Scientist: The target is 5-oxoprolinase subunit PxpB from Marinilabiliales: MKILPSGDSAFLLKLGDVISHEIHIRVQGLYHLITNAEIEAITDIVPSYCDILVHYNPSIINYKDLLKEIKLLYTRISDTKLPPAQTITIPVLYGGAHGFDMETVQKHTSFSEKEIIKLHSSEKYLVYMLGFTPGFCYLGGMNPELSTPRKKIPSQMIPAGSVGIAAGQTGIYPIDSPGGWQIIGRTPLKLFDPSNEHPFLLKAGNYIKFEPITKNEYEAYF

The starting design is a 63-residue minibinder: MSLSDLTKEELERFAYHSMEAQRRGFISVDELQLIIDVIIRRKPVSEEFKDYMRAFIAAARRR

Modelled complex:
Amino acid sequence: MKILPSGDSAFLLKLGDVISHEIHIRVQGLYHLITNAEIEAITDIVPSYCDILVHYNPSIINYKDLLKEIKLLYTRISDTKLPPAQTITIPVLYGGAHGFDMETVQKHTSFSEKEIIKLHSSEKYLVYMLGFTPGFCYLGGMNPELSTPRKKIPSQMIPAGSVGIAAGQTGIYPIDSPGGWQIIGRTPLKLFDPSNEHPFLLKAGNYIKFEPITKNEYEAYF
Amino acid sequence: MSLSDLTKEELERFAYHSMEAQRRGFISVDELQLIIDVIIRRKPVSEEFKDYMRAFIAAARRR
């Protein structure tokens, strides 16, 4: 684990350099340990792909003393059990107006739309990116035959729920945001809804499975 | 829901993850620029954090 100061009230805990299931387990394990320790001085804990950003109140604890506590927690990481993984079914309307880059993916891969839907929806995907932040969704396990380069010129706005492909990766846009991924469909589910008691649909370490739906089924969610 | 609807804490987390995604090659520097331009206009985000984002993208463009 590498530790990097970030200003005078935060530091970065680097657990690896490459996105992998092993590094994902370490990030989630340490996040769990720090959260459960309920350290008064910690004001926020922000996990990412391979690291954790920790915000703290330097009036309560100094950097070196907090770091000592974090290092002690880290010694227990291999013994930490994470909750069992759940699989969440994500309905997707593929193609058409909501999958507006489907033809680009067909051209690049030489698959028909039907074949792309079958290949993309037949896999279970590990959620590496955290469902408790409205961040970029990273899913592991996409069939490499679906690989398609990102758009040369990114869009100013991609609708929330859009399902995309970029290089060897697939993901879901949780909010309306700029983006350059090839959009092959859209889910009617809200990945982030701050009005809910539990605002995030997805949690890192869970699996998702895409389920193709019809236009009528999609519209029935509204 | 869009970037303009997020709270200060949510915007900072989204920005942090977007910068990591760019560093790892999941999004382009141009995608990140569009995201940062929206976030910089938000008054709840501190000027210190805005400066951090500006420095990050300037460094990313030099690489």

Where does it sit?

Colleague: Mostly on target loops, with its opening residues and first helix around Pro134 and Ile175, and its second helix by Pro154 and Pro178. The structures are computed, and so is every verdict on whether binding rises, falls or holds; nothing is measured.

Scientist: Swaps are always in the binder. What about Arg24Lys with Phe26Lys?

Colleague: Arg24 rests on target Cys50, and Phe26 on Ile19, Tyr49, Tyr138 and Gln169. The calculation strongly disfavors the pair. Lys24 forms a salt bridge with Asp51, but Lys26 retains only Tyr138 of those packing partners, and the binder shifts. A charged chain probably replaces the ring poorly.

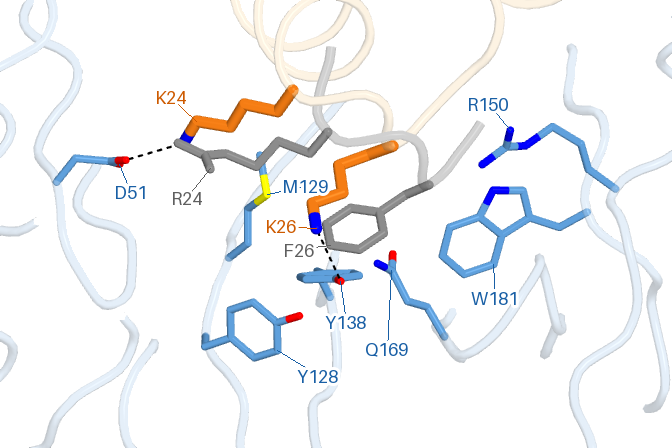
Phe26Lys and Arg24Lys near target Asp51, Tyr138 and Gln169, with old side chains gray, new ones orange and target residues blue. Each close-up shows one of several predicted models, with close polar atoms joined by dashes; the text follows the consensus of the predictions, so the two can differ.

Scientist: And Glu10Tyr with Tyr16Arg?

Colleague: Glu10 lies against target Pro134 and Phe192, Tyr16 against Leu53. This design outperforms the start in silico and becomes the current lead. Tyr10 keeps both contacts and adds Phe200, while Arg16 only grazes Asp44 and His55. An aromatic ring plausibly suits that nonpolar patch better than a carboxylate, though neither swap is isolated.

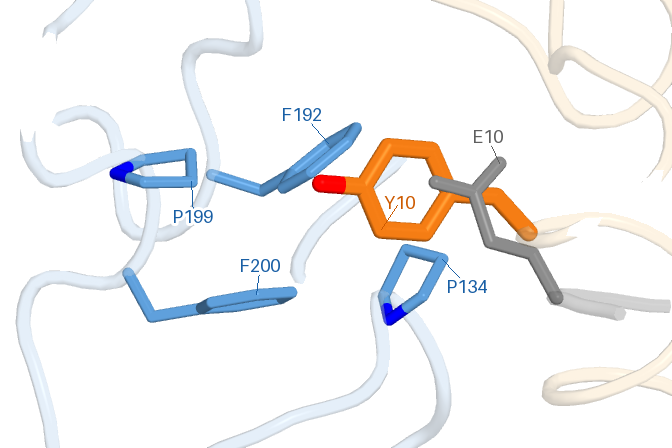
Glu10Tyr beside target Pro134, Phe192 and Phe200.

Scientist: Suppose Tyr10Glu comes with Phe26Gly?

Colleague: Tyr10 covers that patch, and Phe26 meets target Tyr49, Tyr138 and Gln169. The pair is predicted to weaken binding greatly. Glu10 just brushes Phe192 and Pro194, and Gly26 offers only a backbone hydrogen bond to Tyr138. Losing two packed rings is the likely cost.

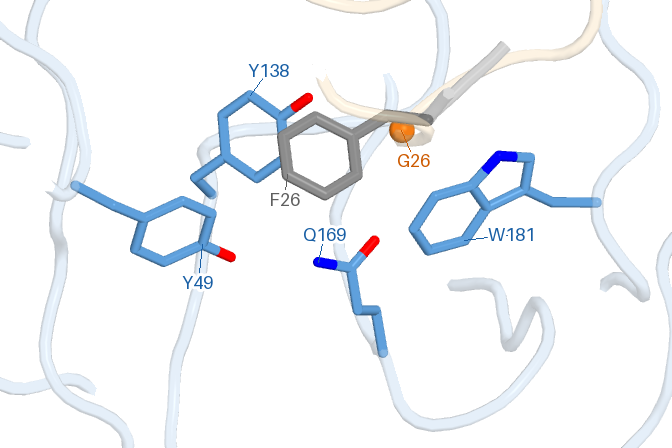
Phe26Gly near target Tyr49, Tyr138 and Gln169.

Scientist: How about Leu3Thr and His17Ser?

Colleague: Leu3 packs against target Ile175 and Ser177 and hydrogen-bonds to Asp176, backbone to backbone. His17 contacts Met129, Leu130 and Thr133. The design badly underperforms in silico. Thr3 has no lasting contact, Ser17 just bonds to Leu130's backbone, and binder Leu6 leaves Pro134 and Ile175. Both replacements may be too small.

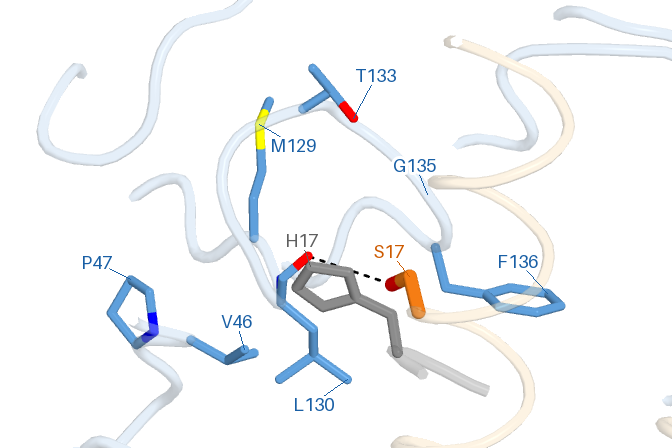
His17Ser near target Met129, Leu130 and Thr133.

Scientist: What do Phe26Tyr and Ile35Tyr do?

Colleague: Phe26 sits by target Tyr138, and Ile35 on Pro178. Together the swaps are heavily disfavored by the calculation. Yet Tyr26 keeps its partners and adds Leu130, while Tyr35 adds a hydrogen bond to Pro178's backbone. Binder Leu6, Arg13 and Phe14 each lose a contact, but the contacts don't clearly explain so large a drop.

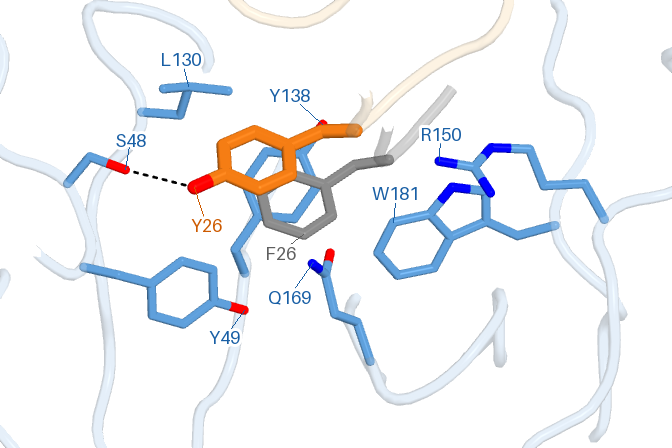
Phe26Tyr among target Tyr49, Leu130, Tyr138 and Gln169.

Scientist: Leu3Asp with Asp30Trp?

Colleague: Leu3 holds the target's Ile175 to Ser177 stretch, and Asp30 touches Pro154. Predicted binding weakens sharply. No reliable bound arrangement emerges, so there are no contacts to read. An acid beside target Asp176 could be unwelcome, as could tryptophan's bulk.

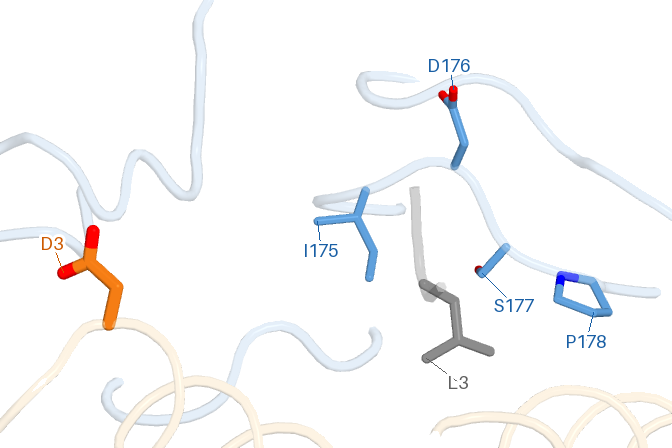
Leu3Asp laid onto the earlier design's pose, near target Ile175, Asp176 and Ser177.

Scientist: Where do Met1Trp and Ser28Tyr land?

Colleague: Met1 lies on target Phe192 and Pro194, with a backbone bond to Asp176; Ser28 skims Arg150. In silico, the design underperforms the current lead by a wide margin. Tyr28 packs against Arg150, but Trp1 loses Phe192, and binder Leu6 loses Ile175. Perhaps the rigid ring fits less well than flexible methionine.

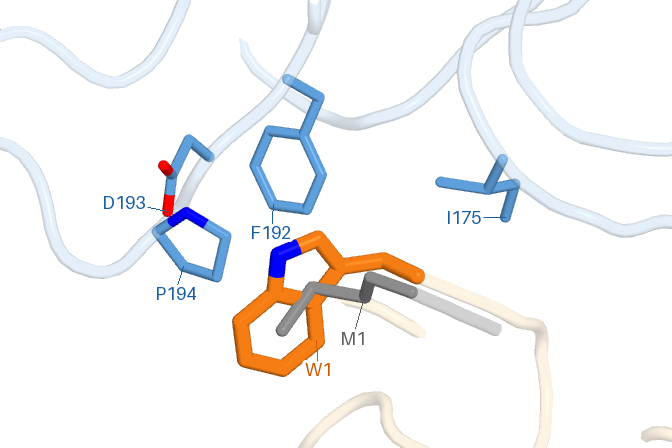
Met1Trp near target Ile175, Phe192 and Pro194.

Scientist: And Glu31Met with Leu34Phe?

Colleague: Glu31 forms a salt bridge with target Arg150 and a hydrogen bond to Gly180's backbone. Leu34 meets Pro154, Gln156 and Pro178. The calculation strongly disfavors this design, and gives it no trustworthy placement. Methionine cannot reproduce those polar interactions, a plausible cause, though phenylalanine may also crowd the prolines.

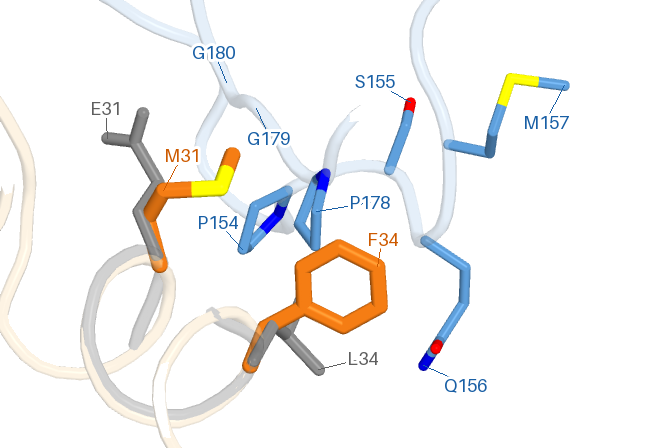
Glu31Met and Leu34Phe laid onto the earlier design's pose, near target Pro154, Pro178 and Gly180.

Scientist: What of Glu20Arg and Arg63Gln?

Colleague: Glu20 sits close to target Asp51, acid beside acid, while Arg63 has no regular partner. The pair is predicted to strengthen binding, and this design becomes the current lead. Arg20 lays its long chain on Val46 and Leu53; Gln63 stays off the interface. Relieved repulsion and added packing at position 20 are the likelier explanation.

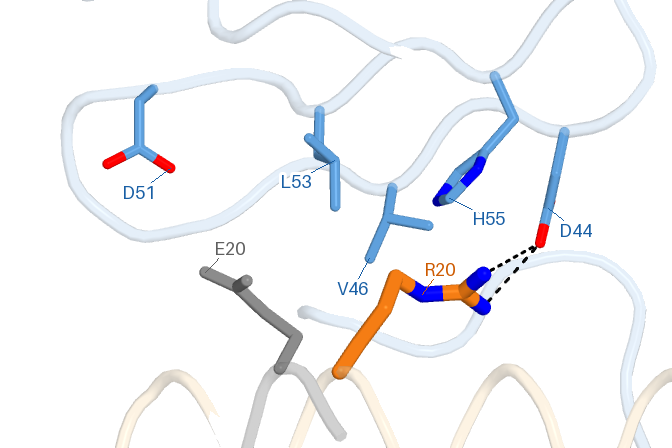
Glu20Arg near target Val46, Asp51 and Leu53.

Scientist: How do Val38Lys and Glu48Ala fare?

Colleague: Val38 only brushes target Pro178, and Glu48 makes no consistent contact. The design underperforms in silico. Lys38 packs against Pro178, but binder His17 loses Met129. The contacts offer no clear cause.

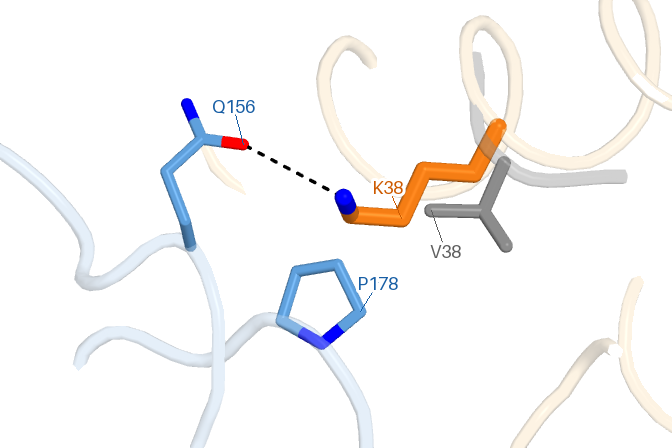
Val38Lys beside target Gln156 and Pro178.

Scientist: Ser2Lys with Arg41Ser?

Colleague: Ser2 grazes target Ile175 and Asp176; Arg41 has no stable contact. Predicted binding is essentially unchanged, so the current lead stays. Lys2 rests against Asp176 without a salt bridge, and Ser41 remains unengaged. Both positions seem tolerant.

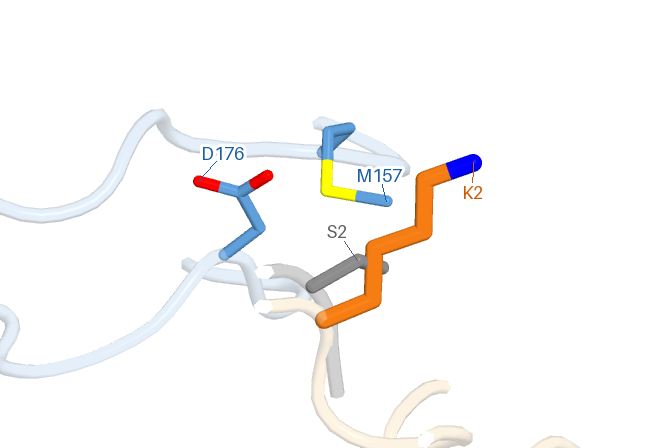
Ser2Lys near target Met157 and Asp176.

Scientist: And Ser2Lys with Arg24Glu?

Colleague: Ser2 makes those same light contacts, while Arg24 now has a salt bridge to target Asp51. This combination is disfavored by the calculation. Lys2 again meets Asp176, but Glu24 sets a negative charge beside Asp51, and binder Arg20 loses Val46. Since Ser2Lys looks harmless in the previous design, the charge reversal is probably responsible.

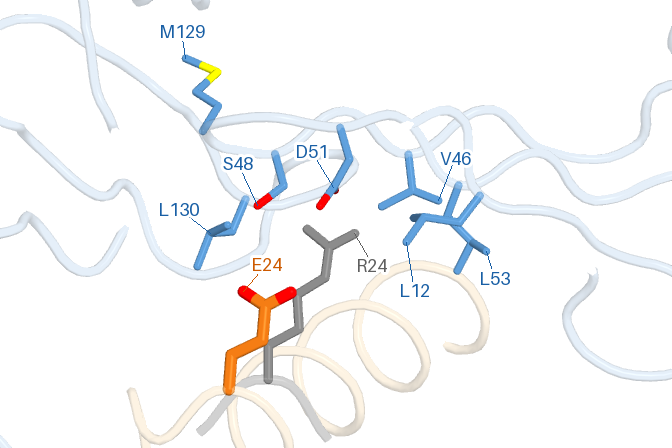
Arg24Glu near target Val46, Asp51 and Leu53.

Scientist: What happens with Leu11Gln and Val38Lys?

Colleague: Leu11 has no steady target partner, and Val38 sits at the edge of Pro178. These swaps are predicted to weaken binding. Gln11 stays unengaged and Lys38 again meets Pro178, while binder Leu6, His17 and Arg20 each shed a contact. Two setbacks sharing Val38Lys cast suspicion on it, though its companions could matter through the binder's fold.

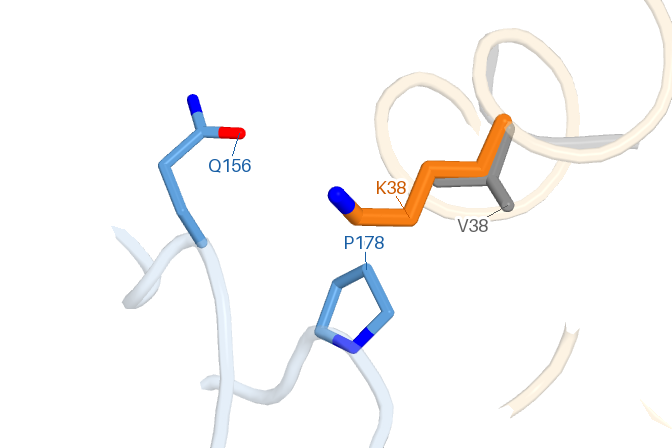
Val38Lys near target Gln156 and Pro178.

Scientist: Ser2Lys alongside Lys43Pro?

Colleague: Ser2 lies lightly by target Asp176, and Lys43 is in a loop off the interface. The design roughly ties the current lead in silico and isn't kept. Lys2 contacts Asp176, Pro43 finds no partner, and binder His17 loses Met129, apparently at little cost.

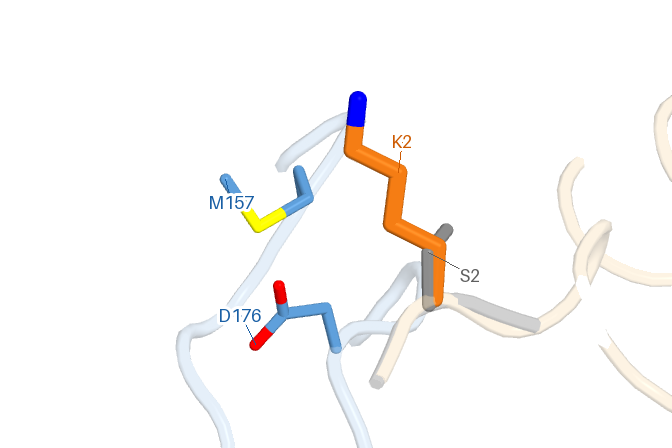
Ser2Lys beside target Asp176 and Met157.

Scientist: How about Leu3Trp with His17Gln?

Colleague: Leu3 packs on target Ile175 and Ser177, bonding to Asp176. His17 nestles among Met129, Leu130, Thr133, Gly135 and Tyr138, and bonds to Phe136's backbone. Binding is predicted to weaken substantially. Trp3 keeps the packing but loses the backbone bond, and binder Leu6 leaves Pro134 and Ile175. Gln17 retains only Thr133 and Gly135, bonding to the latter's backbone. Both sites appear sensitive to shape, though their effects can't be separated.

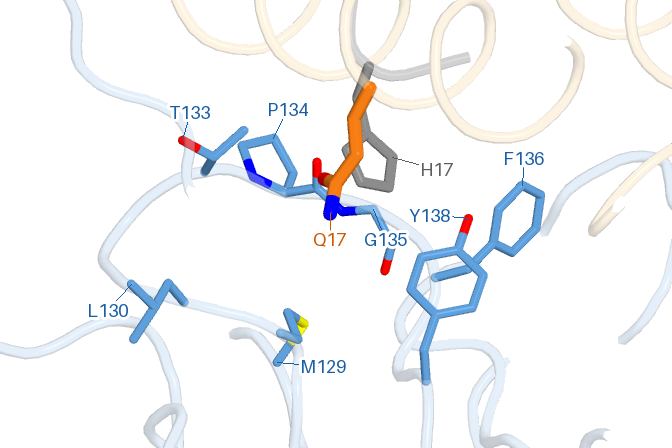
His17Gln among target Met129, Thr133, Gly135 and Phe136.

Scientist: Which design comes out best overall?

Colleague: The one carrying Glu10Tyr, Tyr16Arg, Glu20Arg and Arg63Gln. It far outperforms the start in silico, with a confidently modelled interface. Its sequence is: MSLSDLTKEYLERFARHSMRAQRRGFISVDELQLIIDVIIRRKPVSEEFKDYMRAFIAAARRQ

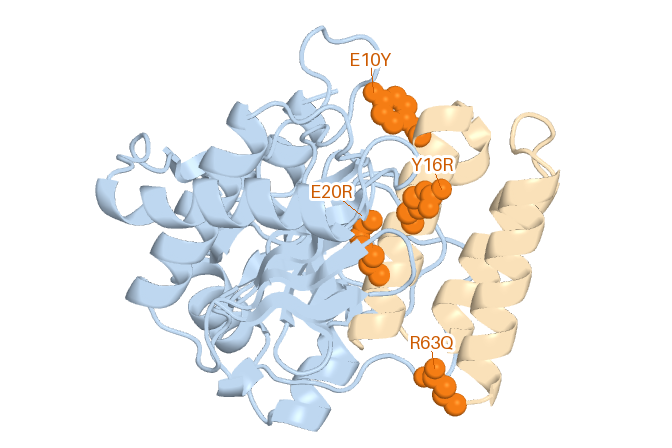
The whole final complex, with the target pale blue, the binder pale orange and side chains that differ from the start as orange spheres.

Scientist: So what does this target want from a binder?

Colleague: With the caution that every swap comes paired, the predictions favor nonpolar cover for target Pro134, Ile175 and Phe192, supplied by binder Met1, Leu3, Leu6, Tyr10 and Phe14, with backbone bonds to Asp176. They favor histidine at 17 against the target's Met129 to Phe136 loop, and phenylalanine at 26 against Tyr138. Arginines suit positions 20 and 24, near target Asp51, and glutamate suits 31, opposite Arg150, with binder Leu34 and Ile35 on Pro178.

They argue against acids near Asp51, lysine at 38, and replacing Leu3, His17 or Phe26, even with something similar. Positions 2, 41 and 43 appear to accept change without predicted gain.